# Designing a nanobody against a ribosomal uS7 domain protein

The nanobody covers a mostly helical patch of its target, a small ribosomal subunit protein uS7 domain-containing protein. The patch combines the N-terminus, a helix with several aromatic side chains, and the lysine-bearing loop that follows it.

Target: MEFVEEAFKIIEKKTKENPIKVFVKAIENAAPREEVVSIEYGGARYPKAVECAPQRRIDLALRYFVQGAYHSCFNKKKSFAESLAEEIINAYNLNKNSFAITKKLELERQADSAR

Starting nanobody: EVQLVESGGGLVQAGDSLRLSCTASGRSVSTVVIAWFRQAPGKEREFVSVIDWRYEFTDYADSVRGRFSISADSAKNTVYLQMNSLKPEDTAVYYCAVIENISNAIVDDEDSYDHWGQGTQVTVSS

Predicted structure:
């Protein structure tokens, strides 16, 4: 959680907003509503669209924020906390530069195809 | 304090495979960031691969992407580097390293890593 505190300081500095408000909105924007799971039937595996449970939606959004931060700071000489703050701000603004927004849209597109 | 012990190095021929192990003590590999670096004779130490098992994140240097695979076994508290299609230019001492606090870290920068193993030699002959 220490890296969350540093990221929140950066978010507040850059947006001039309450960082908790920014973070909660970023989660709402990035949390996928549906995903694809594999089901077995007759010895074969098939994709099936399922609704994400509320806690899993939050967990996925957080995971994608962290993954996006790693991708953003790699080879870029940015700290992880700075990269995480940028990722959260981008998701807050529904910016497609957000890894999490892109992954949410991809997951939901895959779920639409598996209906 | 985290301690890291590498193993699995050796002499192999080009095209062979080899699996390196990095066994940790003092912390679970599932709660920290573990990376492999390597240093060839006369060269600077370079980033090879990184894993954050908790967030299902792995990444690789471009020179090894598609040939190397990093994984973890939390039960054995061990991170593995599977090296396939080895080339003479992969010859180096391979080190594993850990970041305990990622906040101010730059993940592919060796200065961000808190603890290092002793290294294991990998030699790939033609």
């Amino acid at each position: 959680m220490e890296f969350v505190e540093e990221a929140f300081k950066i978010i507040e500095k850059k947006t001039k907003e309450n960082p908790i408000k920014v973070f909660v909105k970023a989660i709402e924007n990035a949390a996928p509503r549906e995903e694809v799971v594999s089901i077995e039937y007759g010895g074969a595996r098939y994709p099936k669209a399922v609704e994400c449970a509320p806690q899993r939606r939050i967990d996925l959004a957080l995971r994608y924020f962290v993954q996006g931060a790693y991708h953003s700071c790699f080879n870029k000489k940015k700290s992880f906390a700075e990269s995480l703050a940028e990722e959260i701000i981008n998701a807050y603004n529904l910016n497609k530069n957000s890894f999490a927004i892109t992954k949410k849209l991809e997951l939901e597109r895959q779920a639409d195809s598996a209906r | 304090e985290v301690q890291l012990v590498e193993s699995g190095g050796g002499l192999v021929q080009a095209g062979d495979s080899l699996r390196l192990s990095c066994t940790a003590s003092g912390r679970s590999v599932s709660t920290v960031v573990i990376a492999w670096f390597r240093q060839a004779p006369g060269k600077e130490r370079e980033f090879v691969s990184v894993i954050d098992w908790r967030y299902e994140f792995t990444d690789y240097a471009d020179s090894v992407r598609g040939r190397f695979s990093i994984s973890a076994d939390s039960a054995k508290n061990t991170v593995y580097l599977q090296m396939n299609s080895l080339k003479p230019e992969d010859t180096a001492v391979y080190y594993c390293a850990v970041i305990e606090n990622i906040s101010n870290a730059i993940v592919d920068d060796e200065d961000s890593y808190d603890h290092w193993g002793q290294g294991t030699q990998v030699t790939v002959s033609s």

All structures and outcomes here are model predictions, not experimental results. Numbering is sequential along each chain, rather than by an antibody scheme. Every edit is made to the nanobody, and each step builds on and is compared with the best design so far.

## CDR2 and the Arg63 end of the helix

Step 1 changes tyrosine 55 to arginine. The tyrosine rests against target Val66 and makes a backbone hydrogen bond with Gln67. Predicted binding is much weaker, and the model cannot place the variant reliably. A flexible, charged chain is probably a poor substitute for a ring against valine, especially near the target's positive Arg63.

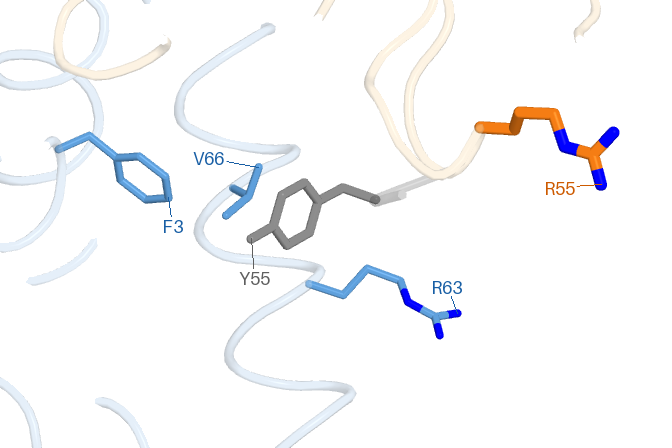
Tyrosine 55 to arginine, overlaid on the earlier pose, with the old side chain gray, the new one orange, and target Phe3, Arg63 and Val66 blue. Each close-up shows one of several predicted models, with close polar atoms joined by dashes; some don't hold up in repeat predictions, and the text doesn't count them.

Step 2 takes glutamate 56 to isoleucine. Glu56 forms a salt bridge with target Arg63 and a backbone hydrogen bond with Gln67. Predicted binding is reduced, with no trustworthy pose. Isoleucine cannot pair with a positive charge, which is the likely cost.

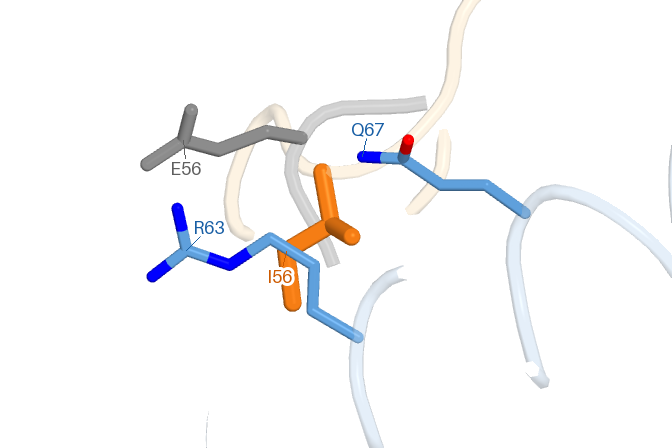
Glutamate 56 to isoleucine, overlaid on the earlier pose beside target Arg63 and Gln67.

Step 3 combines tyrosine 55 to isoleucine with glutamate 56 to phenylalanine, replacing the partners of target Val66, Gln67 and Arg63. The pair is far inferior by the score, and its placement is uncertain. Extra hydrophobicity apparently does not make up for the original ring and charge, though the two effects cannot be separated.

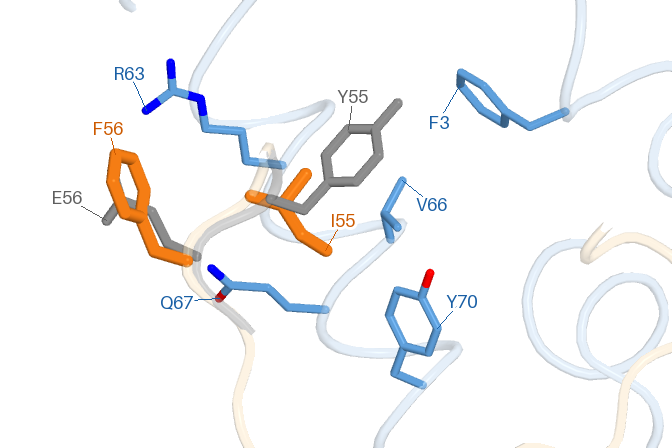
Tyrosine 55 to isoleucine and glutamate 56 to phenylalanine, near target Arg63, Val66 and Gln67.

## The Phe80 backbone and the central aromatics

Step 4 trims alanine 105 to glycine in CDR3, where the alanine shares a backbone-to-backbone hydrogen bond with target Phe80. Predicted binding is greatly reduced, and no dependable pose emerges. The contacts do not explain this, since glycine can make the same bond. The starting design remains the reference.

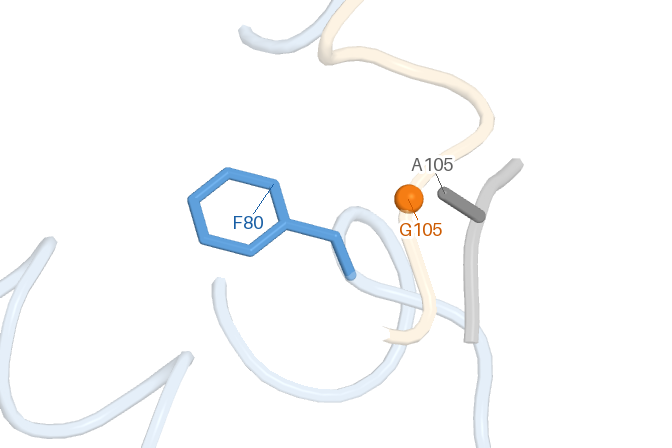
Alanine 105 to glycine, overlaid on the earlier pose beside target Phe80.

Step 5 pairs phenylalanine 57 to tyrosine with asparagine 101 to aspartate. Phe57 lies against target Tyr70 and His71, while Asn101 hydrogen bonds to Glu2. Predicted binding is stronger, so both edits carry forward.

Tyr57 keeps the same ring contacts, and Asp101 sits close to target Glu2, normally an unfavorable meeting of like charges. Elsewhere, the binder's Tyr55 now reaches target Phe3, and its Ser103 hydrogen bonds to that residue's backbone. A closer fit at the target's N-terminus may explain the gain, but neither edit can be credited alone.

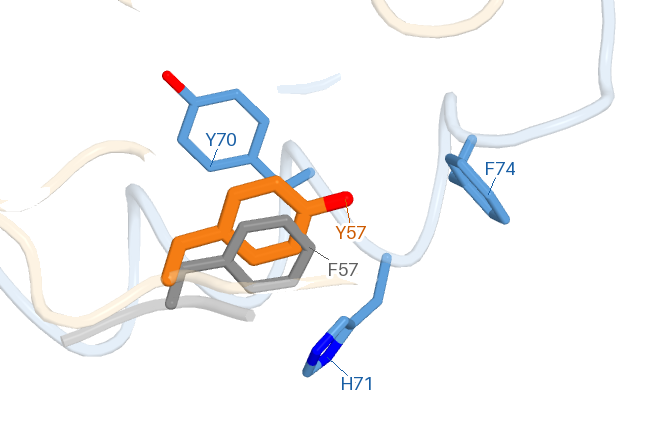
Phenylalanine 57 to tyrosine, with target Tyr70, His71 and Phe74.

Step 6 applies alanine 105 to glycine to this updated design, where the alanine still bonds to the backbone of target Phe80. Here predicted binding is improved, and the glycine is kept. The backbone bond survives, and neighboring Ile106 gains packing against target Lys78. Glycine's flexibility may let the loop settle once the two previous edits are present. The contrast with step 4 shows that an edit's predicted effect can depend on its background.

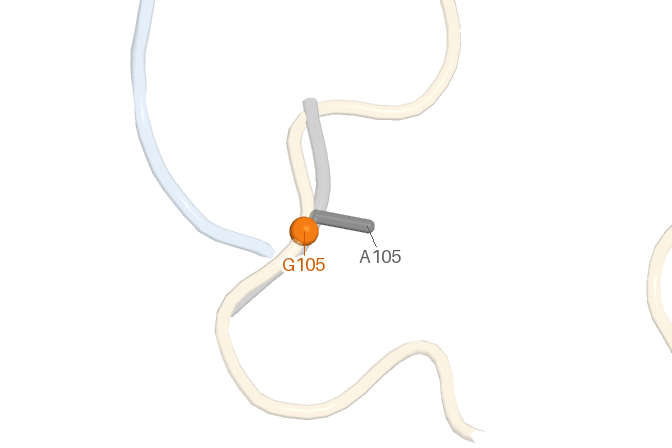
Alanine 105 to glycine, with no target residue close enough to be drawn.

## The rim of the patch and the Tyr70–Phe74 face

Step 7 changes arginine 54 to histidine and aspartate 59 to threonine. Arg54 only grazes target Met1, whereas Asp59 leans on Phe74. Predicted binding is far weaker, without a reliable pose. Branched threonine may fit poorly beside the ring, but the histidine could also be responsible.

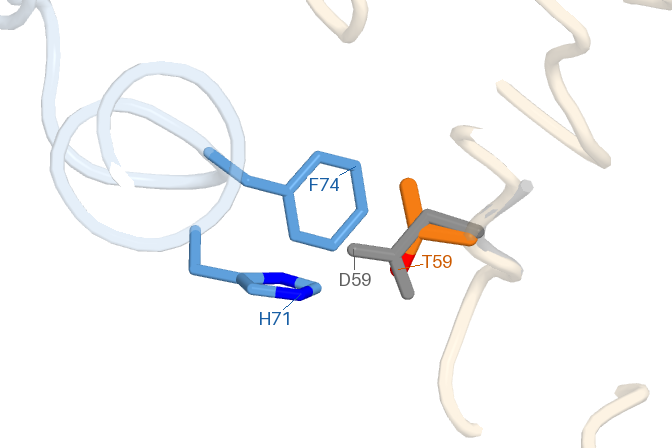
Aspartate 59 to threonine, overlaid on the earlier pose near target His71 and Phe74.

Step 8 turns asparagine 104 to glycine, removing a side chain that just brushes target Glu6, Ser79 and Ala81. The variant is markedly inferior by the score and cannot be docked with confidence. Such light contacts hardly account for that. Two glycines in a row may leave CDR3 too floppy.

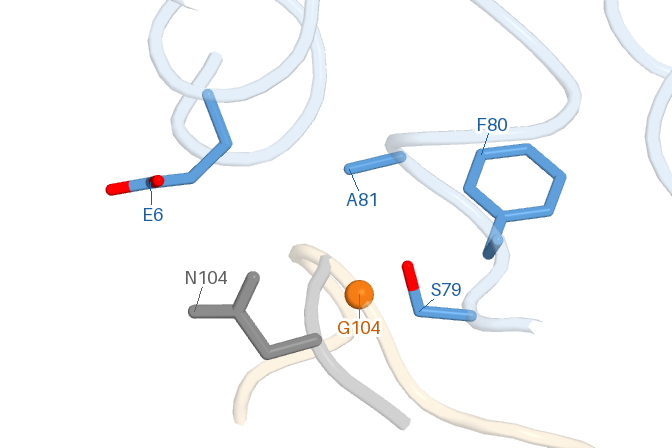
Asparagine 104 to glycine, overlaid on the earlier pose near target Glu6, Ser79 and Ala81.

Step 9 enlarges valine 33 to tyrosine in CDR1. The valine makes only glancing contact with target Tyr70. Predicted binding is sharply reduced, and the binding position is unresolved. There may be no room for another ring where CDR2 and CDR3 already surround Tyr70.

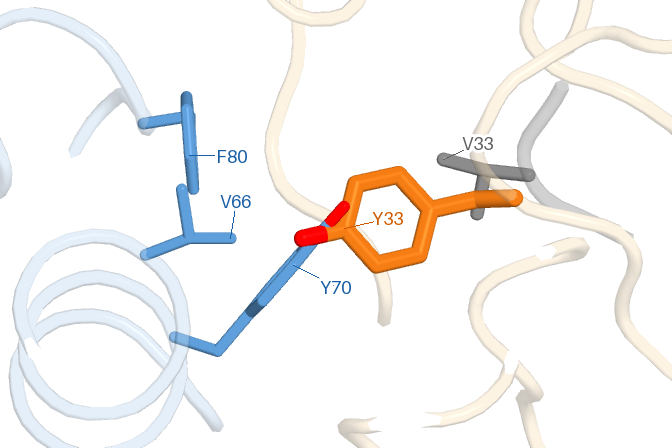
Valine 33 to tyrosine, overlaid on the earlier pose near target Val66, Tyr70 and Phe80.

In step 10, aspartate 59 to serine accompanies valine 107 to isoleucine. Both original residues touch target Phe74, and Val107 also meets Tyr70. Predicted binding comes out much weaker, with no credible pose. Serine may give up packing, or isoleucine may crowd the rings. Both replacements for Asp59 come with a second edit, so its own importance remains uncertain.

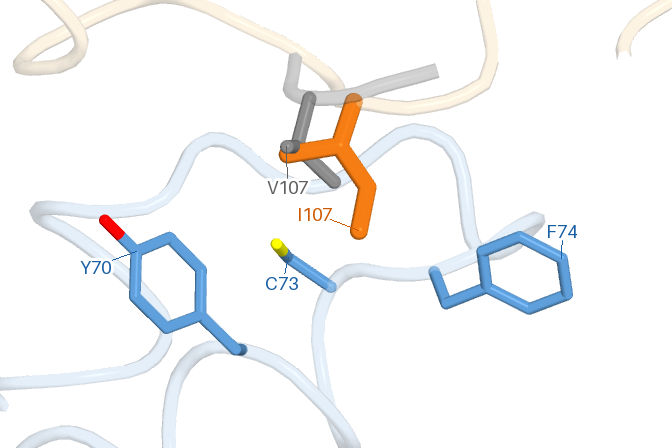
Valine 107 to isoleucine, with target Tyr70, Cys73 and Phe74.

## CDR3 at the target's N-terminus

Step 11 swaps serine 103 to asparagine. The serine nestles against target Phe3 and Glu6, hydrogen bonds to the Phe3 backbone, and pairs its own backbone with that of Ala81. Predicted binding is greatly reduced, and the model finds no convincing arrangement. Asparagine is also polar, but is probably too large for this spot.

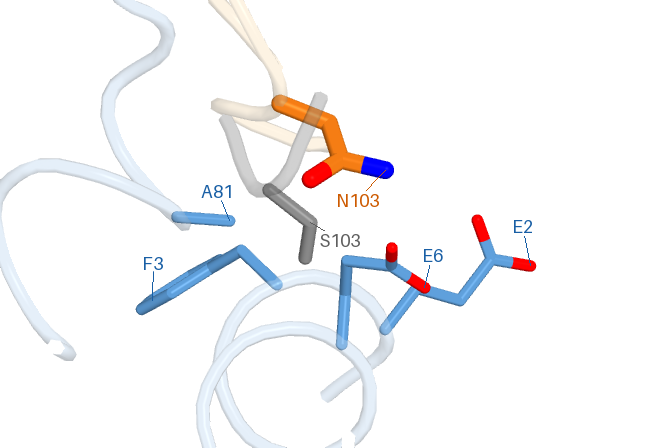
Serine 103 to asparagine, among target Glu2, Phe3, Glu6 and Ala81.

Step 12 changes aspartate 101 to methionine. The aspartate presses against target Glu2, which carries the same charge. By the score the variant is far inferior, and its pose is unreliable. Removing the apparent repulsion is evidently not enough. A short polar residue, whether asparagine or aspartate, may support the loop in a way methionine cannot.

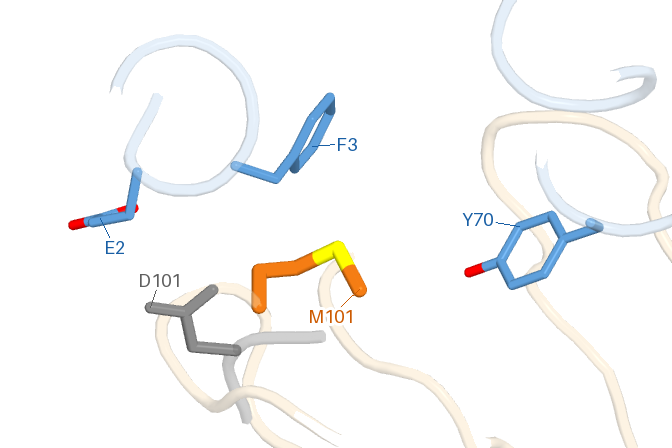
Aspartate 101 to methionine, overlaid on the earlier pose near target Glu2, Phe3 and Tyr70.

## Around Phe74, Phe3 and Tyr70

Step 13 converts aspartate 108 to asparagine. Asp108 sits against target Phe74 and hydrogen bonds to the backbone of Asn75. Predicted binding is stronger, and this becomes the best design so far. Asn108 retains the Phe74 contact but not the hydrogen bond. A neutral amide of similar size plausibly costs less to shield from water beside an aromatic ring.

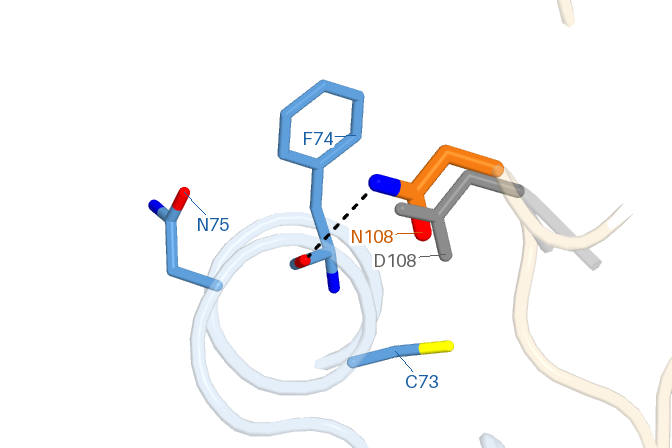
Aspartate 108 to asparagine, with target Cys73, Phe74 and Asn75.

Step 14 joins tyrosine 55 to phenylalanine with isoleucine 102 to leucine. Tyr55 contacts target Phe3 and Val66 and makes its backbone bond with Gln67, while Ile102 lies against Phe3 and Phe80. Predicted binding is much weaker. Yet all those contacts persist, with Phe55 adding target Met1 and Leu102 adding Tyr70. The contacts leave this loss unexplained, and either edit could be the cause.

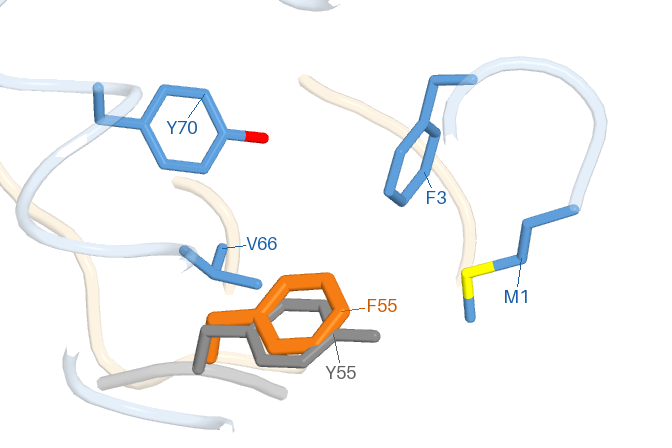
Tyrosine 55 to phenylalanine, with target Met1, Phe3, Val66 and Tyr70.

Step 15 makes two CDR2 edits, aspartate 52 to glutamate and glutamate 56 to serine. Asp52 touches and hydrogen bonds to target Tyr70, and Glu56 engages Arg63 and Gln67. Predicted binding is heavily reduced, leaving no well-defined pose. Serine cannot form the salt bridge, echoing step 2, and the longer acid at 52 may overshoot its partner.

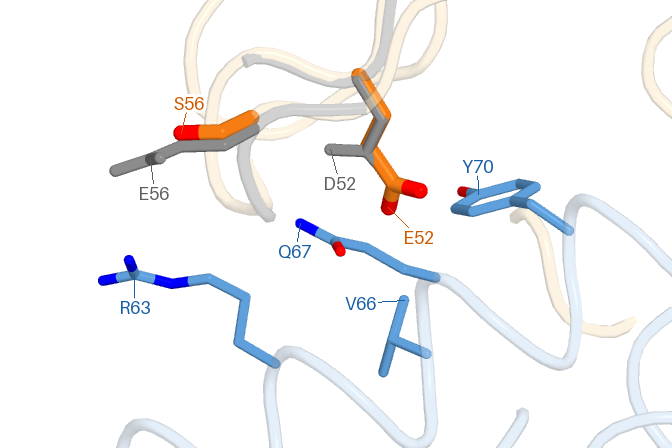
Aspartate 52 to glutamate and glutamate 56 to serine, overlaid on the earlier pose near target Arg63, Gln67 and Tyr70.

Step 16 cuts asparagine 108 to glycine, removing a side chain that rests on target Phe74. The result is far inferior by the score. Gly108 scarcely reaches Phe74 or Asn75. The binder's Asp59 also loses Phe74, and its Ile106 and Val107 lose Cys73. This suggests that a side chain at 108 supports the surrounding packing, so removing charge helps only if some bulk stays.

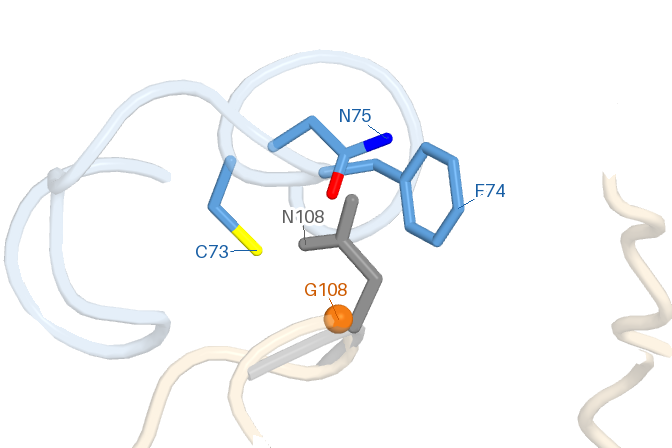
Asparagine 108 to glycine, with target Cys73, Phe74 and Asn75.

Step 17 couples aspartate 52 to serine with tyrosine 57 to valine. Asp52 hydrogen bonds to target Tyr70, and Tyr57 covers Tyr70 and His71. Predicted binding is far weaker, and the model cannot settle on a pose. Shrinking both residues probably leaves Tyr70 poorly held, though their shares are unknown.

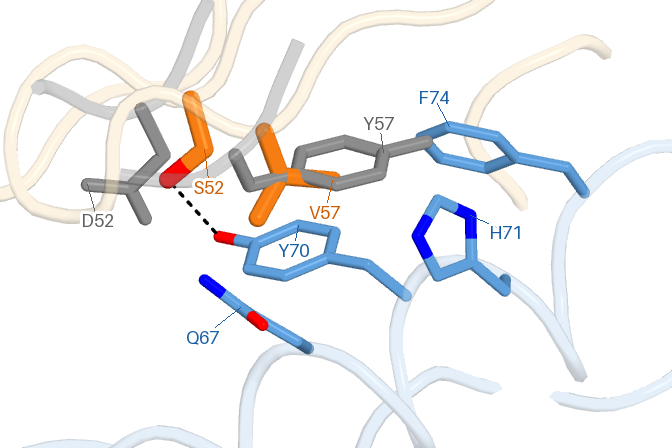
Aspartate 52 to serine and tyrosine 57 to valine, near target Tyr70, His71 and Phe74.

## What the target wants from a binder

The best design overall comes from step 13 and carries Tyr57, Asp101, Gly105 and Asn108. Its predicted binding is much stronger than the starting design's, although the modelled interface is only moderately confident.

Final nanobody: EVQLVESGGGLVQAGDSLRLSCTASGRSVSTVVIAWFRQAPGKEREFVSVIDWRYEYTDYADSVRGRFSISADSAKNTVYLQMNSLKPEDTAVYYCAVIEDISNGIVNDEDSYDHWGQGTQVTVSS

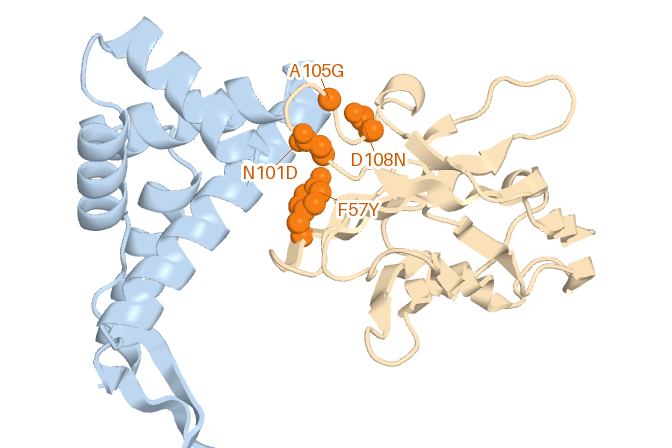
The final complex, with the target pale blue, the binder pale orange, and side chains that differ from the start as orange spheres.

In CDR2, the predictions favor tyrosine at 55 against target Phe3 and Val66, glutamate at 56 opposite Arg63, and an aromatic ring at 57 over Tyr70 and His71. Asp52 supplies a hydrogen bond to target Tyr70, though it is never edited alone.

In CDR3, they favor a short polar residue at 101, serine at 103 and asparagine at 104, with glycine at 105 only once Tyr57 and Asp101 are present. The binder's Ile102, Ile106 and Val107 provide hydrophobic packing. Target Phe74 is best served by neutral Asn108, alongside the binder's Phe47, Asp59 and Val107.

The predictions argue against adding bulk at binder positions 33 or 103, putting methionine at 101, stripping 104 or 108 down to glycine, or giving up the ring at 55 or the salt bridge to target Arg63.